The target is SYNPCC7002_A1590, an uncharacterized protein from Picosynechococcus sp.; the sequence used here may be a single domain of it. The binder, a nanobody, addresses a largely hydrophobic site assembled from helices, strands and loops, with a few charged side chains among them.

Target sequence: MAIRFQALEVVALSVPEAPRPIQEYLQDIDCLVGAIADPERTEKIAPDQYQLKMRPIGFLDLYKFQPIVTLKIWCDRHYQVHIKSLDYQLRGLEPFMKGFKLDVTGRLQPIADEQEQWLLEGEADLQVKLELPPPLWFTPKALVKKTGDRLLREILQRIKGQLLDQLVRDYQVWANGTRENSACGDRLETHP

Starting nanobody: DVQLVESGGGLVQAGGSLRLSCAASGFTFSKYDMYWGRQAPGKGREWVSGIDASGSGTAYASSVKGRFTISRDNAKNTLYLQMNNLKPEDTALYYCARLIEQDDSLAFYWGQGTQVTVSS

In silico complex, binder last:
Amino acid sequence: MAIRFQALEVVALSVPEAPRPIQEYLQDIDCLVGAIADPERTEKIAPDQYQLKMRPIGFLDLYKFQPIVTLKIWCDRHYQVHIKSLDYQLRGLEPFMKGFKLDVTGRLQPIADEQEQWLLEGEADLQVKLELPPPLWFTPKALVKKTGDRLLREILQRIKGQLLDQLVRDYQVWANGTRENSACGDRLETHP
Amino acid sequence: DVQLVESGGGLVQAGGSLRLSCAASGFTFSKYDMYWGRQAPGKGREWVSGIDASGSGTAYASSVKGRFTISRDNAKNTLYLQMNNLKPEDTALYYCARLIEQDDSLAFYWGQGTQVTVSS
């Protein structure tokens, strides 16, 4: 018995005036990731690949698991940042990984209005497919889907909150900051 | 208000049997699927077994399949778990439960639990 969950979140935030343009900041993906992700849970594993150990998630007071997701993150020629999942595991749910699929896509792009005011617009799409675990076999599928979609939405809302709280502040520091001790890349661990 | 009261726990030697009961009140018992869960010391809560409202459909965790039998008596508003060939790893606090909808999401309503201790 397979079921699919999905959540989509959008964001828009104003970019304050700063000495360096937002487009230059977006090209420094290490800076961007350091601004919106928890450095203690994020590791750069290749030039455009990051492994995120998300906070543990509880479900139905029965399951506690930690998603570990490998993301490809890059900036294209039009200053649009792209996010795409490459790999995943659910620490704590290994016996239930059969039939489990996770897909994350996202983008973030700068948009200027006619008054030369800059906005960052973004979206993220999270999709999960799984086989229903035994506790849910008797539960109406509509209720299961509603619950799963809400869980995914809460995950995306948490990420959106981090982006809204941190990105603009980090951009301003980066645009006005000193070269030492402020380097974005110093926030992330790397593996060879 | 919903109440789930478990009983029948105790101390038993490995290989022995126990029968747990769960008395339900405050809702129309025969309309709801029912569940057993357990929590061993120092571990998270684990789903054990489920039974549909009519009693015709059952499911078990792999760790207990073939040893435990869930049943219900809708006339007595009572859920049961027959536990045979008990092992020390079955030592846990056993809860009965009902799924509820809370804020458009699923949640379990758990009873207070009954302790089962299996000595080697």

Every structure and binding outcome below is computed, and none of these nanobodies has been made or assayed.

The site has three parts. Target L60 and L62 lie against binder F108 in CDR3, with the framework's W47 and W110 also meeting L62. The target stretch from P134 to T139 faces binder D33 and Y35 in CDR1, D52 and A59 in CDR2, W47, and L99 in CDR3. The helical target surface from L143 to L151 receives much of CDR3, from E101 to L106. Each variant is built on the best design so far, the incumbent, and compared with it.

Engineered into the starting nanobody, the D52N swap is predicted to preserve binding. This CDR2 aspartate rests against target F138, and asparagine, nearly the same shape but uncharged, does likewise. The aromatic ring seems indifferent to the missing charge, and the starting design remains the incumbent.

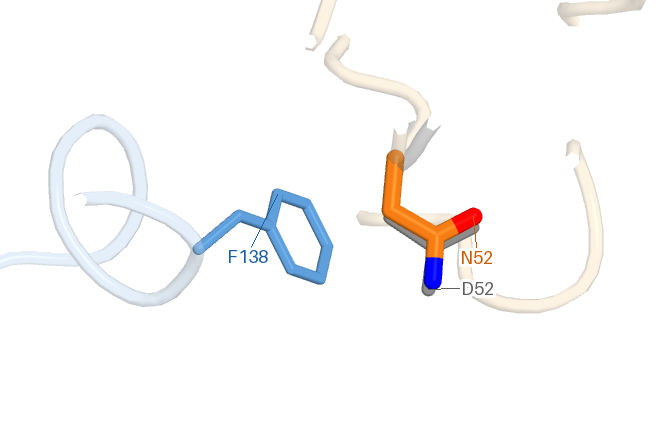
D52N beside target F138, with the old side chain in gray, the new one in orange and target residues in blue. The close-ups each come from a single predicted structure, whose polar contacts are dashed; a bond that most other predictions lack is treated as absent in the text.

The computed verdict on D52N+S105I is slightly improved binding. In CDR3, S105 hydrogen-bonds to target R150, whereas isoleucine lies against that arginine, whose long side chain offers nonpolar surface as well as charge. Binder F108 also picks up target P135. Since D52N alone makes little difference, S105I is the likelier source of the small gain. Both swaps enter the incumbent.

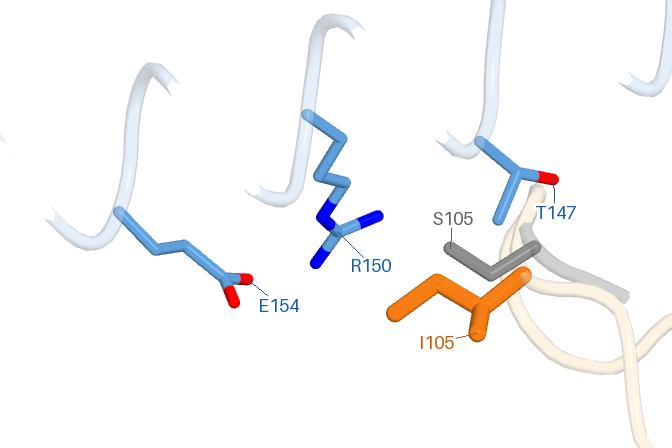
S105I with target T147, R150 and E154.

The predicted effect of I105K on binding is neutral. Lysine keeps the contact with target R150 and adds a salt bridge to E154, while several packing contacts elsewhere lapse. Its methylene chain may stand in for isoleucine, and an exposed ion pair often barely repays the cost of shedding water. The incumbent keeps I105.

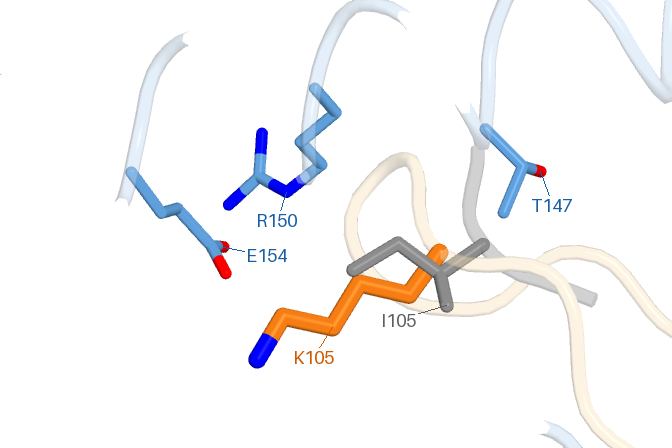
I105K with target T147, R150 and E154.

From what the model says, D33Y+N52S likely diminishes binding. Tyrosine in CDR1 meets target F138 as the aspartate does, but the shorter serine in CDR2 loses its hold on that ring. The backbone hydrogen bond from binder D103 to target R150 also goes. Poorer coverage of F138 is a plausible cause, though the two swaps cannot be judged separately. Neither is kept.

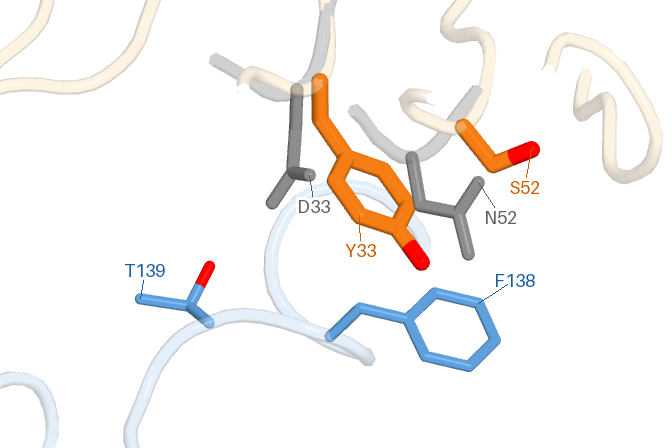
D33Y+N52S with target F138 and T139.

Built into the incumbent, D104H+A107Y is expected to leave binding about where it is. Binder D104 in CDR3 lies against target K146 and forms a salt bridge with it; histidine trades these for contact with R150 and a backbone hydrogen bond to T147. Binder position 107 only grazes target L60, whether alanine or tyrosine. The exchanges appear to balance, and the incumbent stands.

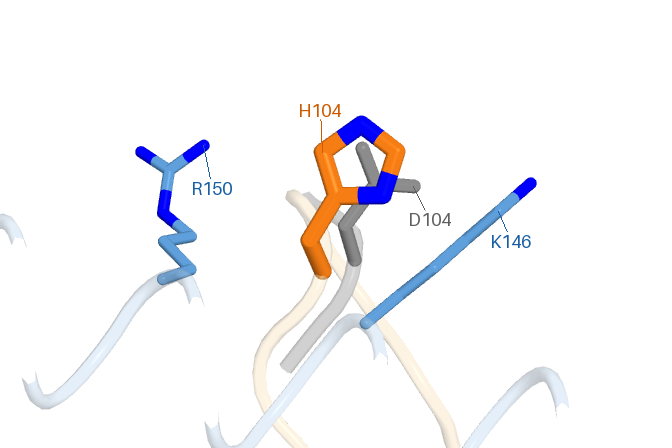
D104H with target K146 and R150.

The modelled verdict on I51K is unchanged binding. This CDR2 position is at the fringe of target F138 with either side chain, which may be why adding a charge matters so little. Binder Y35 shifts its contact from target P135 to F138 with no evident net cost. The swap is left behind.

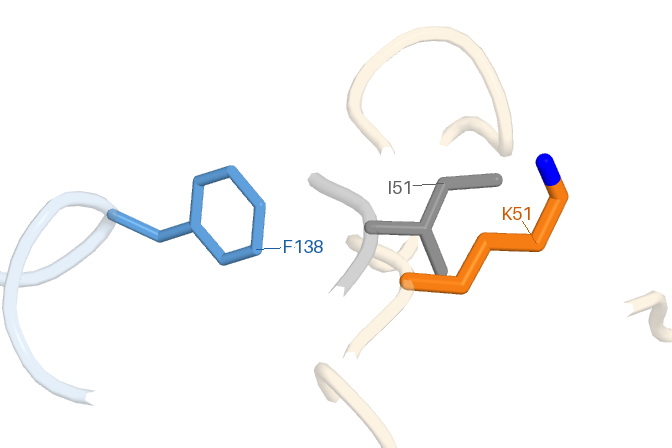
I51K near target F138.

The effect of L106F on predicted binding is positive. In the incumbent, this CDR3 leucine touches target T139 and L143 and makes a backbone hydrogen bond to T147. Phenylalanine gives up that bond but keeps both packing partners and extends to F59, L136, V144 and T147. The larger ring probably fills this mostly nonpolar pocket more completely, and F106 joins the incumbent.

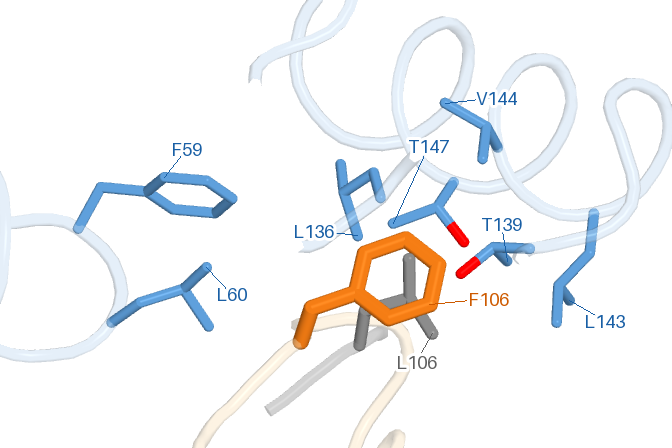
L106F among target F59, L60, L136, T139, L143, V144 and T147.

According to the model, G57M+F106W likely diminishes binding severely. Beforehand, binder G57 in CDR2 only skims target F138, while F106 occupies the pocket. The variant cannot be placed on the target with confidence, so there are no new contacts to interpret. Tryptophan may be too large for the pocket, or CDR2 may not accommodate methionine in place of glycine. Both swaps are dropped.

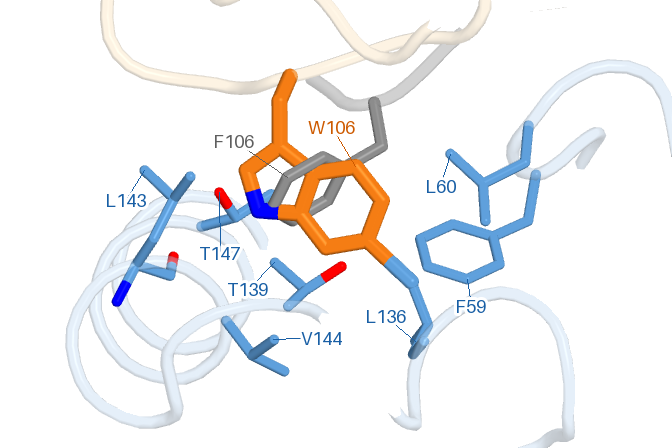
F106W with target F59, L60, L136, T139, L143, V144 and T147.

Introduced into the incumbent, E101F tightens binding in the prediction. This CDR3 glutamate pairs with target K146 in the starting design but has no consistent partner in the incumbent. Phenylalanine settles against target L143. Exchanging an idle charge for a ring that covers a leucine plausibly buries more hydrophobic surface, and the swap is carried forward.

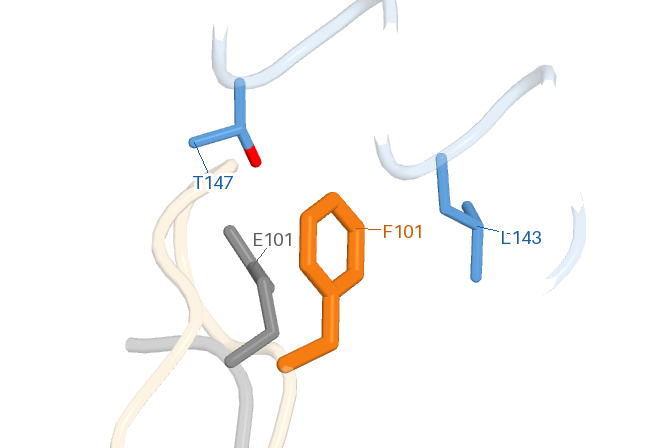
E101F with target L143 and T147.

The predicted verdict on F108Y is reduced binding. Either ring at this CDR3 position contacts target L60, L62 and P135, so the direct contacts do not explain the decline. The added hydroxyl may be poorly satisfied in such nonpolar surroundings. Small gains elsewhere also come with losses: binder W110 no longer hydrogen-bonds to target D61, and binder D104 stops packing against target K146. F108 stays.

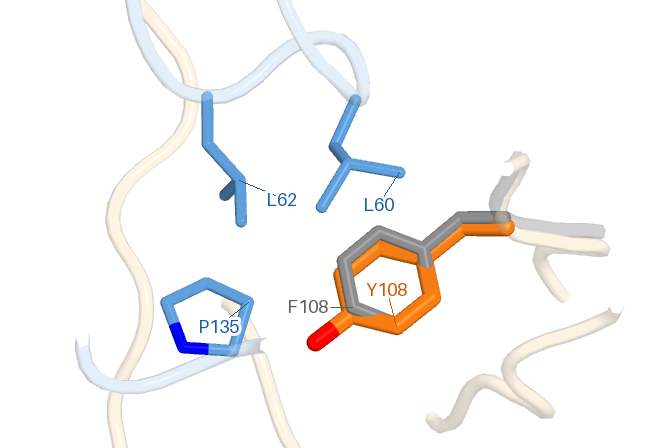
F108Y with target L60, L62 and P135.

The computed effect of D33P+G57A is neutral. Binder D33 now only brushes target F138 and T139, and proline makes firmer contact with F138. Alanine at binder position 57 remains as peripheral as glycine. Losses elsewhere, including the contact of binder F106 with target T147, may cancel whatever the proline adds. The incumbent is unchanged.

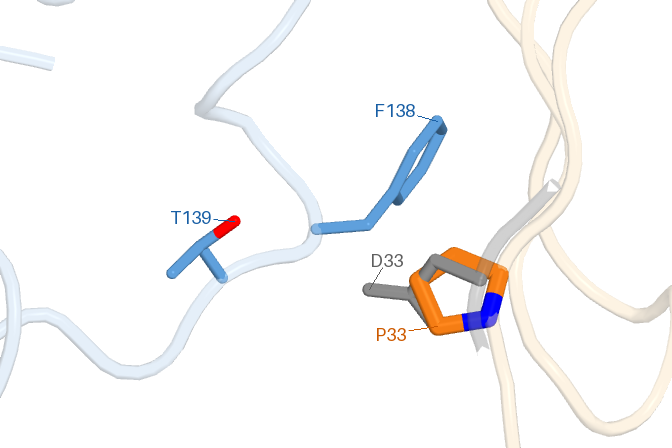
D33P with target F138 and T139.

The model suggests that I105M+F106L likely enhances binding. In the incumbent, I105 makes only glancing contact with target T147, whereas the longer, unbranched methionine lies along T147, R150 and L151. Leucine at binder position 106 surrenders target F59 and L136 but holds the rest of the pocket and regains the backbone hydrogen bond to T147.

Phenylalanine outranks leucine when its neighbour is isoleucine, so either methionine more than pays for the reversal or the adjacent side chains fit better as a pair. No variant separates these possibilities, and both swaps pass into the incumbent.

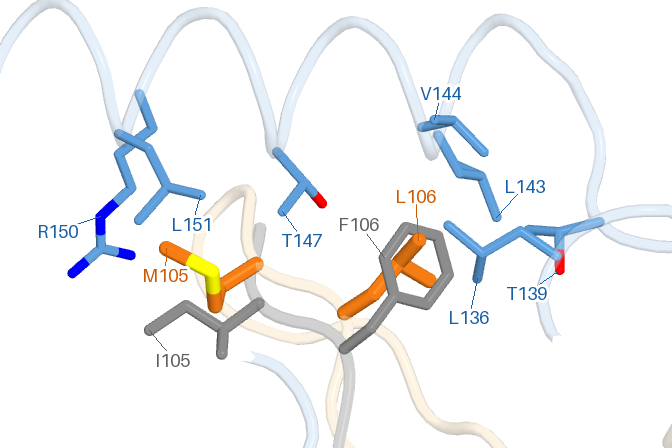
I105M+F106L with target L136, T139, L143, V144, T147, R150 and L151.

Engineered into the incumbent, L99Y is predicted to loosen binding. This CDR3 leucine touches target T139, and tyrosine reaches P140 and L143 as well. However, binder Y35 loses both its packing against target P135 and its hydrogen bond to that residue's backbone, bonding to T139 instead. Binder L106 also loses target L143. The larger side chain seems to win contacts at its neighbours' expense, and L99 is retained.

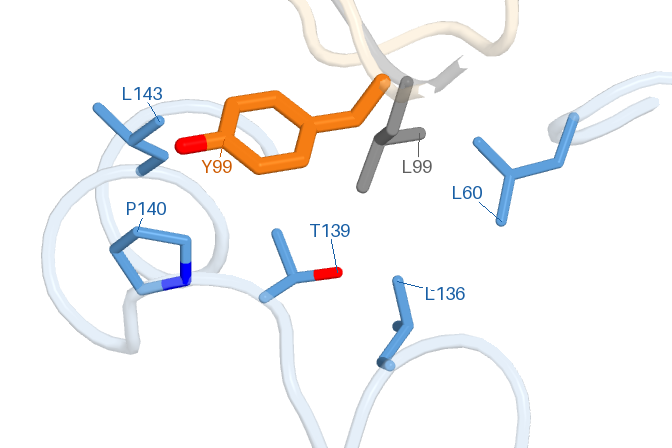
L99Y with target L60, L136, T139, P140 and L143.

The computed verdict on L106Y+A107Y is greatly reduced binding. Tyrosine at binder position 106 reaches target L136 but loses the packing and backbone hydrogen bond at T147, while position 107 still hardly meets target L60. Binder A59, L99 and F101 also lose contacts. Because A107Y is tolerated alongside D104H, suspicion falls on Y106, whose hydroxyl may suit the nonpolar pocket poorly, though it is not tested alone. The incumbent stands.

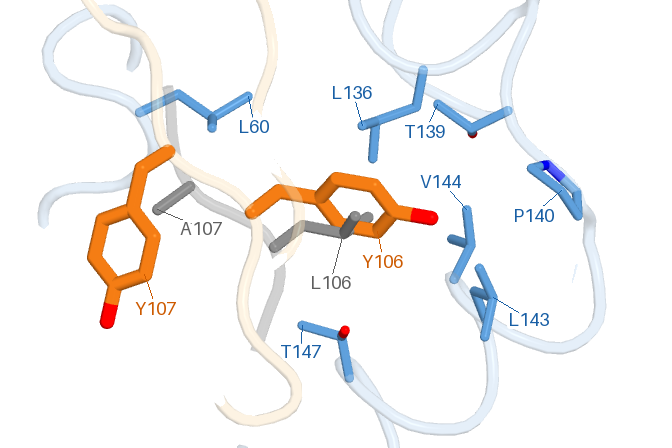
L106Y+A107Y with target L60, L136, T139, P140, L143, V144 and T147.

The expected effect of F108W on binding is negative. Tryptophan keeps phenylalanine's contacts with target L60 and L62, adds P135 and hydrogen-bonds to the L60 backbone. Yet the binder's framework residues R45 and W47 come away from target L62, and binder M105 from target L151. The bulkier ring may wedge the surrounding surfaces apart, and it is not adopted.

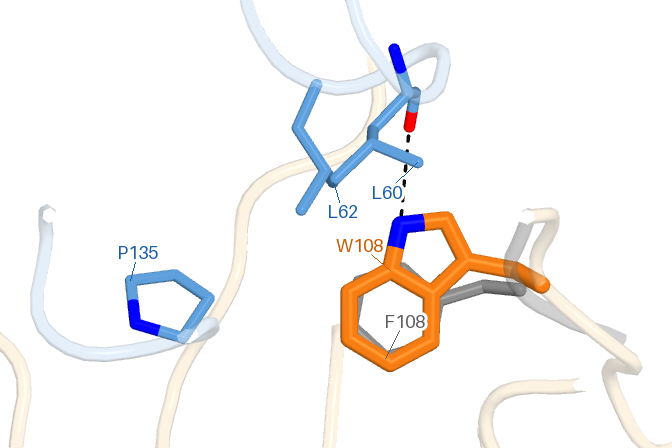
F108W with target L60, L62 and P135.

From what the model says, M105E+A107Y likely weakens binding. Glutamate forms a salt bridge with target R150 but forfeits methionine's packing along T147, R150 and L151. Binder position 107 again stays at the margin of target L60. The ion pair is probably a poor substitute for that nonpolar contact, although the tyrosine may contribute. Neither swap is kept.

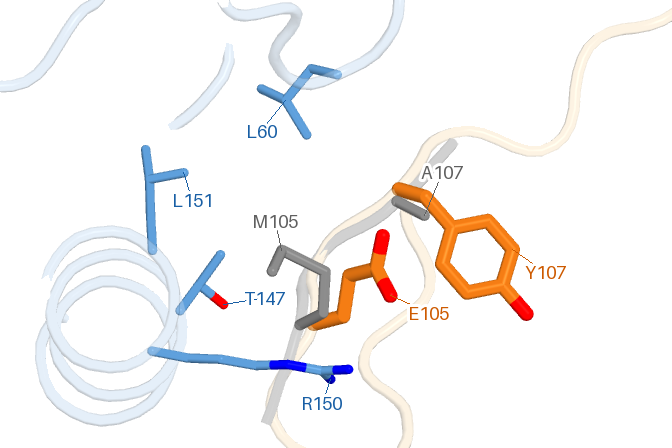
M105E+A107Y with target L60, T147, R150 and L151.

Placed in the incumbent, D33L+N52Y loosens predicted binding sharply. Leucine presses on target F138 where aspartate scarcely reaches it, and tyrosine takes over asparagine's contact with the same ring. Elsewhere, binder D104 gains a backbone hydrogen bond with target T147 and binder R45 loses target L62. These contacts do not account for so large a drop; crowding around F138 is one possibility. The pair is discarded.

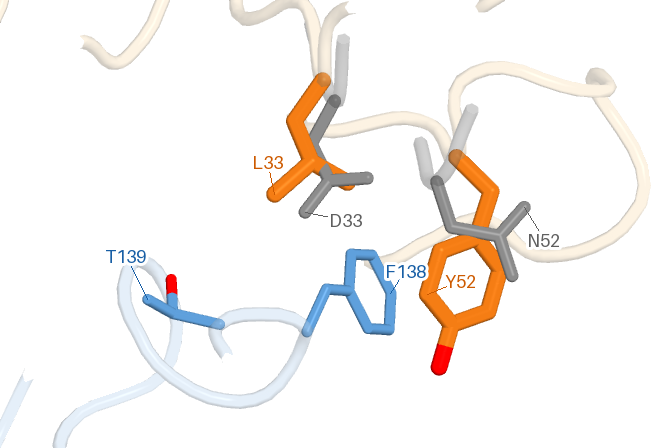
D33L+N52Y with target F138 and T139.

The best design overall is therefore the incumbent left by I105M+F106L. It differs from the start by D52N+E101F+S105M, with position 106 back at leucine. It is predicted to bind far better than the starting nanobody, and confidence in its modelled interface is moderate.

Final nanobody: DVQLVESGGGLVQAGGSLRLSCAASGFTFSKYDMYWGRQAPGKGREWVSGINASGSGTAYASSVKGRFTISRDNAKNTLYLQMNNLKPEDTALYYCARLIFQDDMLAFYWGQGTQVTVSS

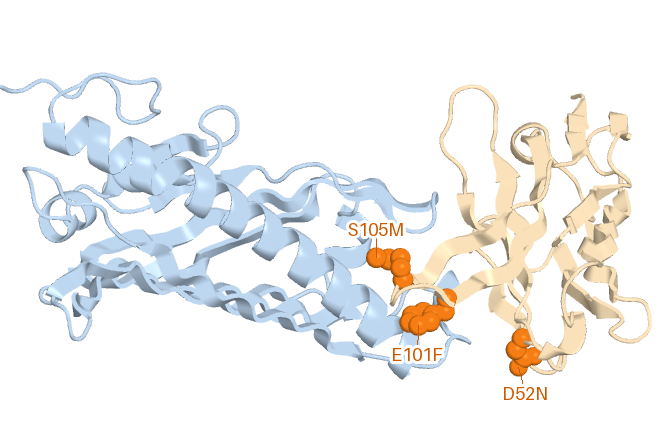
The whole final complex, with the target in pale blue, the binder in pale orange and the side chains that differ from the start as orange spheres.

Against this target, the predictions favor a CDR3 that lays hydrophobic side chains along the helical surface. That means phenylalanine at binder position 101 against target L143 and K146, and methionine at 105 across target T147, R150 and L151. Position 106 needs a nonpolar occupant for the pocket around target T139, L143 and V144: leucine serves beside M105, and phenylalanine does better than leucine beside I105. Salt bridges from position 105 bring no predicted advantage over packing.

The rest of the modelled interface rests on binder F108 against target L60 and L62, supported by the framework's R45, W47 and W110, along with binder Y35 on target P135 and binder L99 on target T139. Beside target F138, the predictions accept asparagine or aspartate at binder position 52, with A59 also covering the ring. They disfavor tyrosine at binder positions 99 and 108 and tryptophan at 108. With less certainty about the individual swaps, they also disfavor the pairs that put tyrosine or tryptophan at 106, glutamate at 105, or a larger residue at 33 with serine or tyrosine at 52. Extra bulk is best avoided wherever it dislodges neighbours that already fit.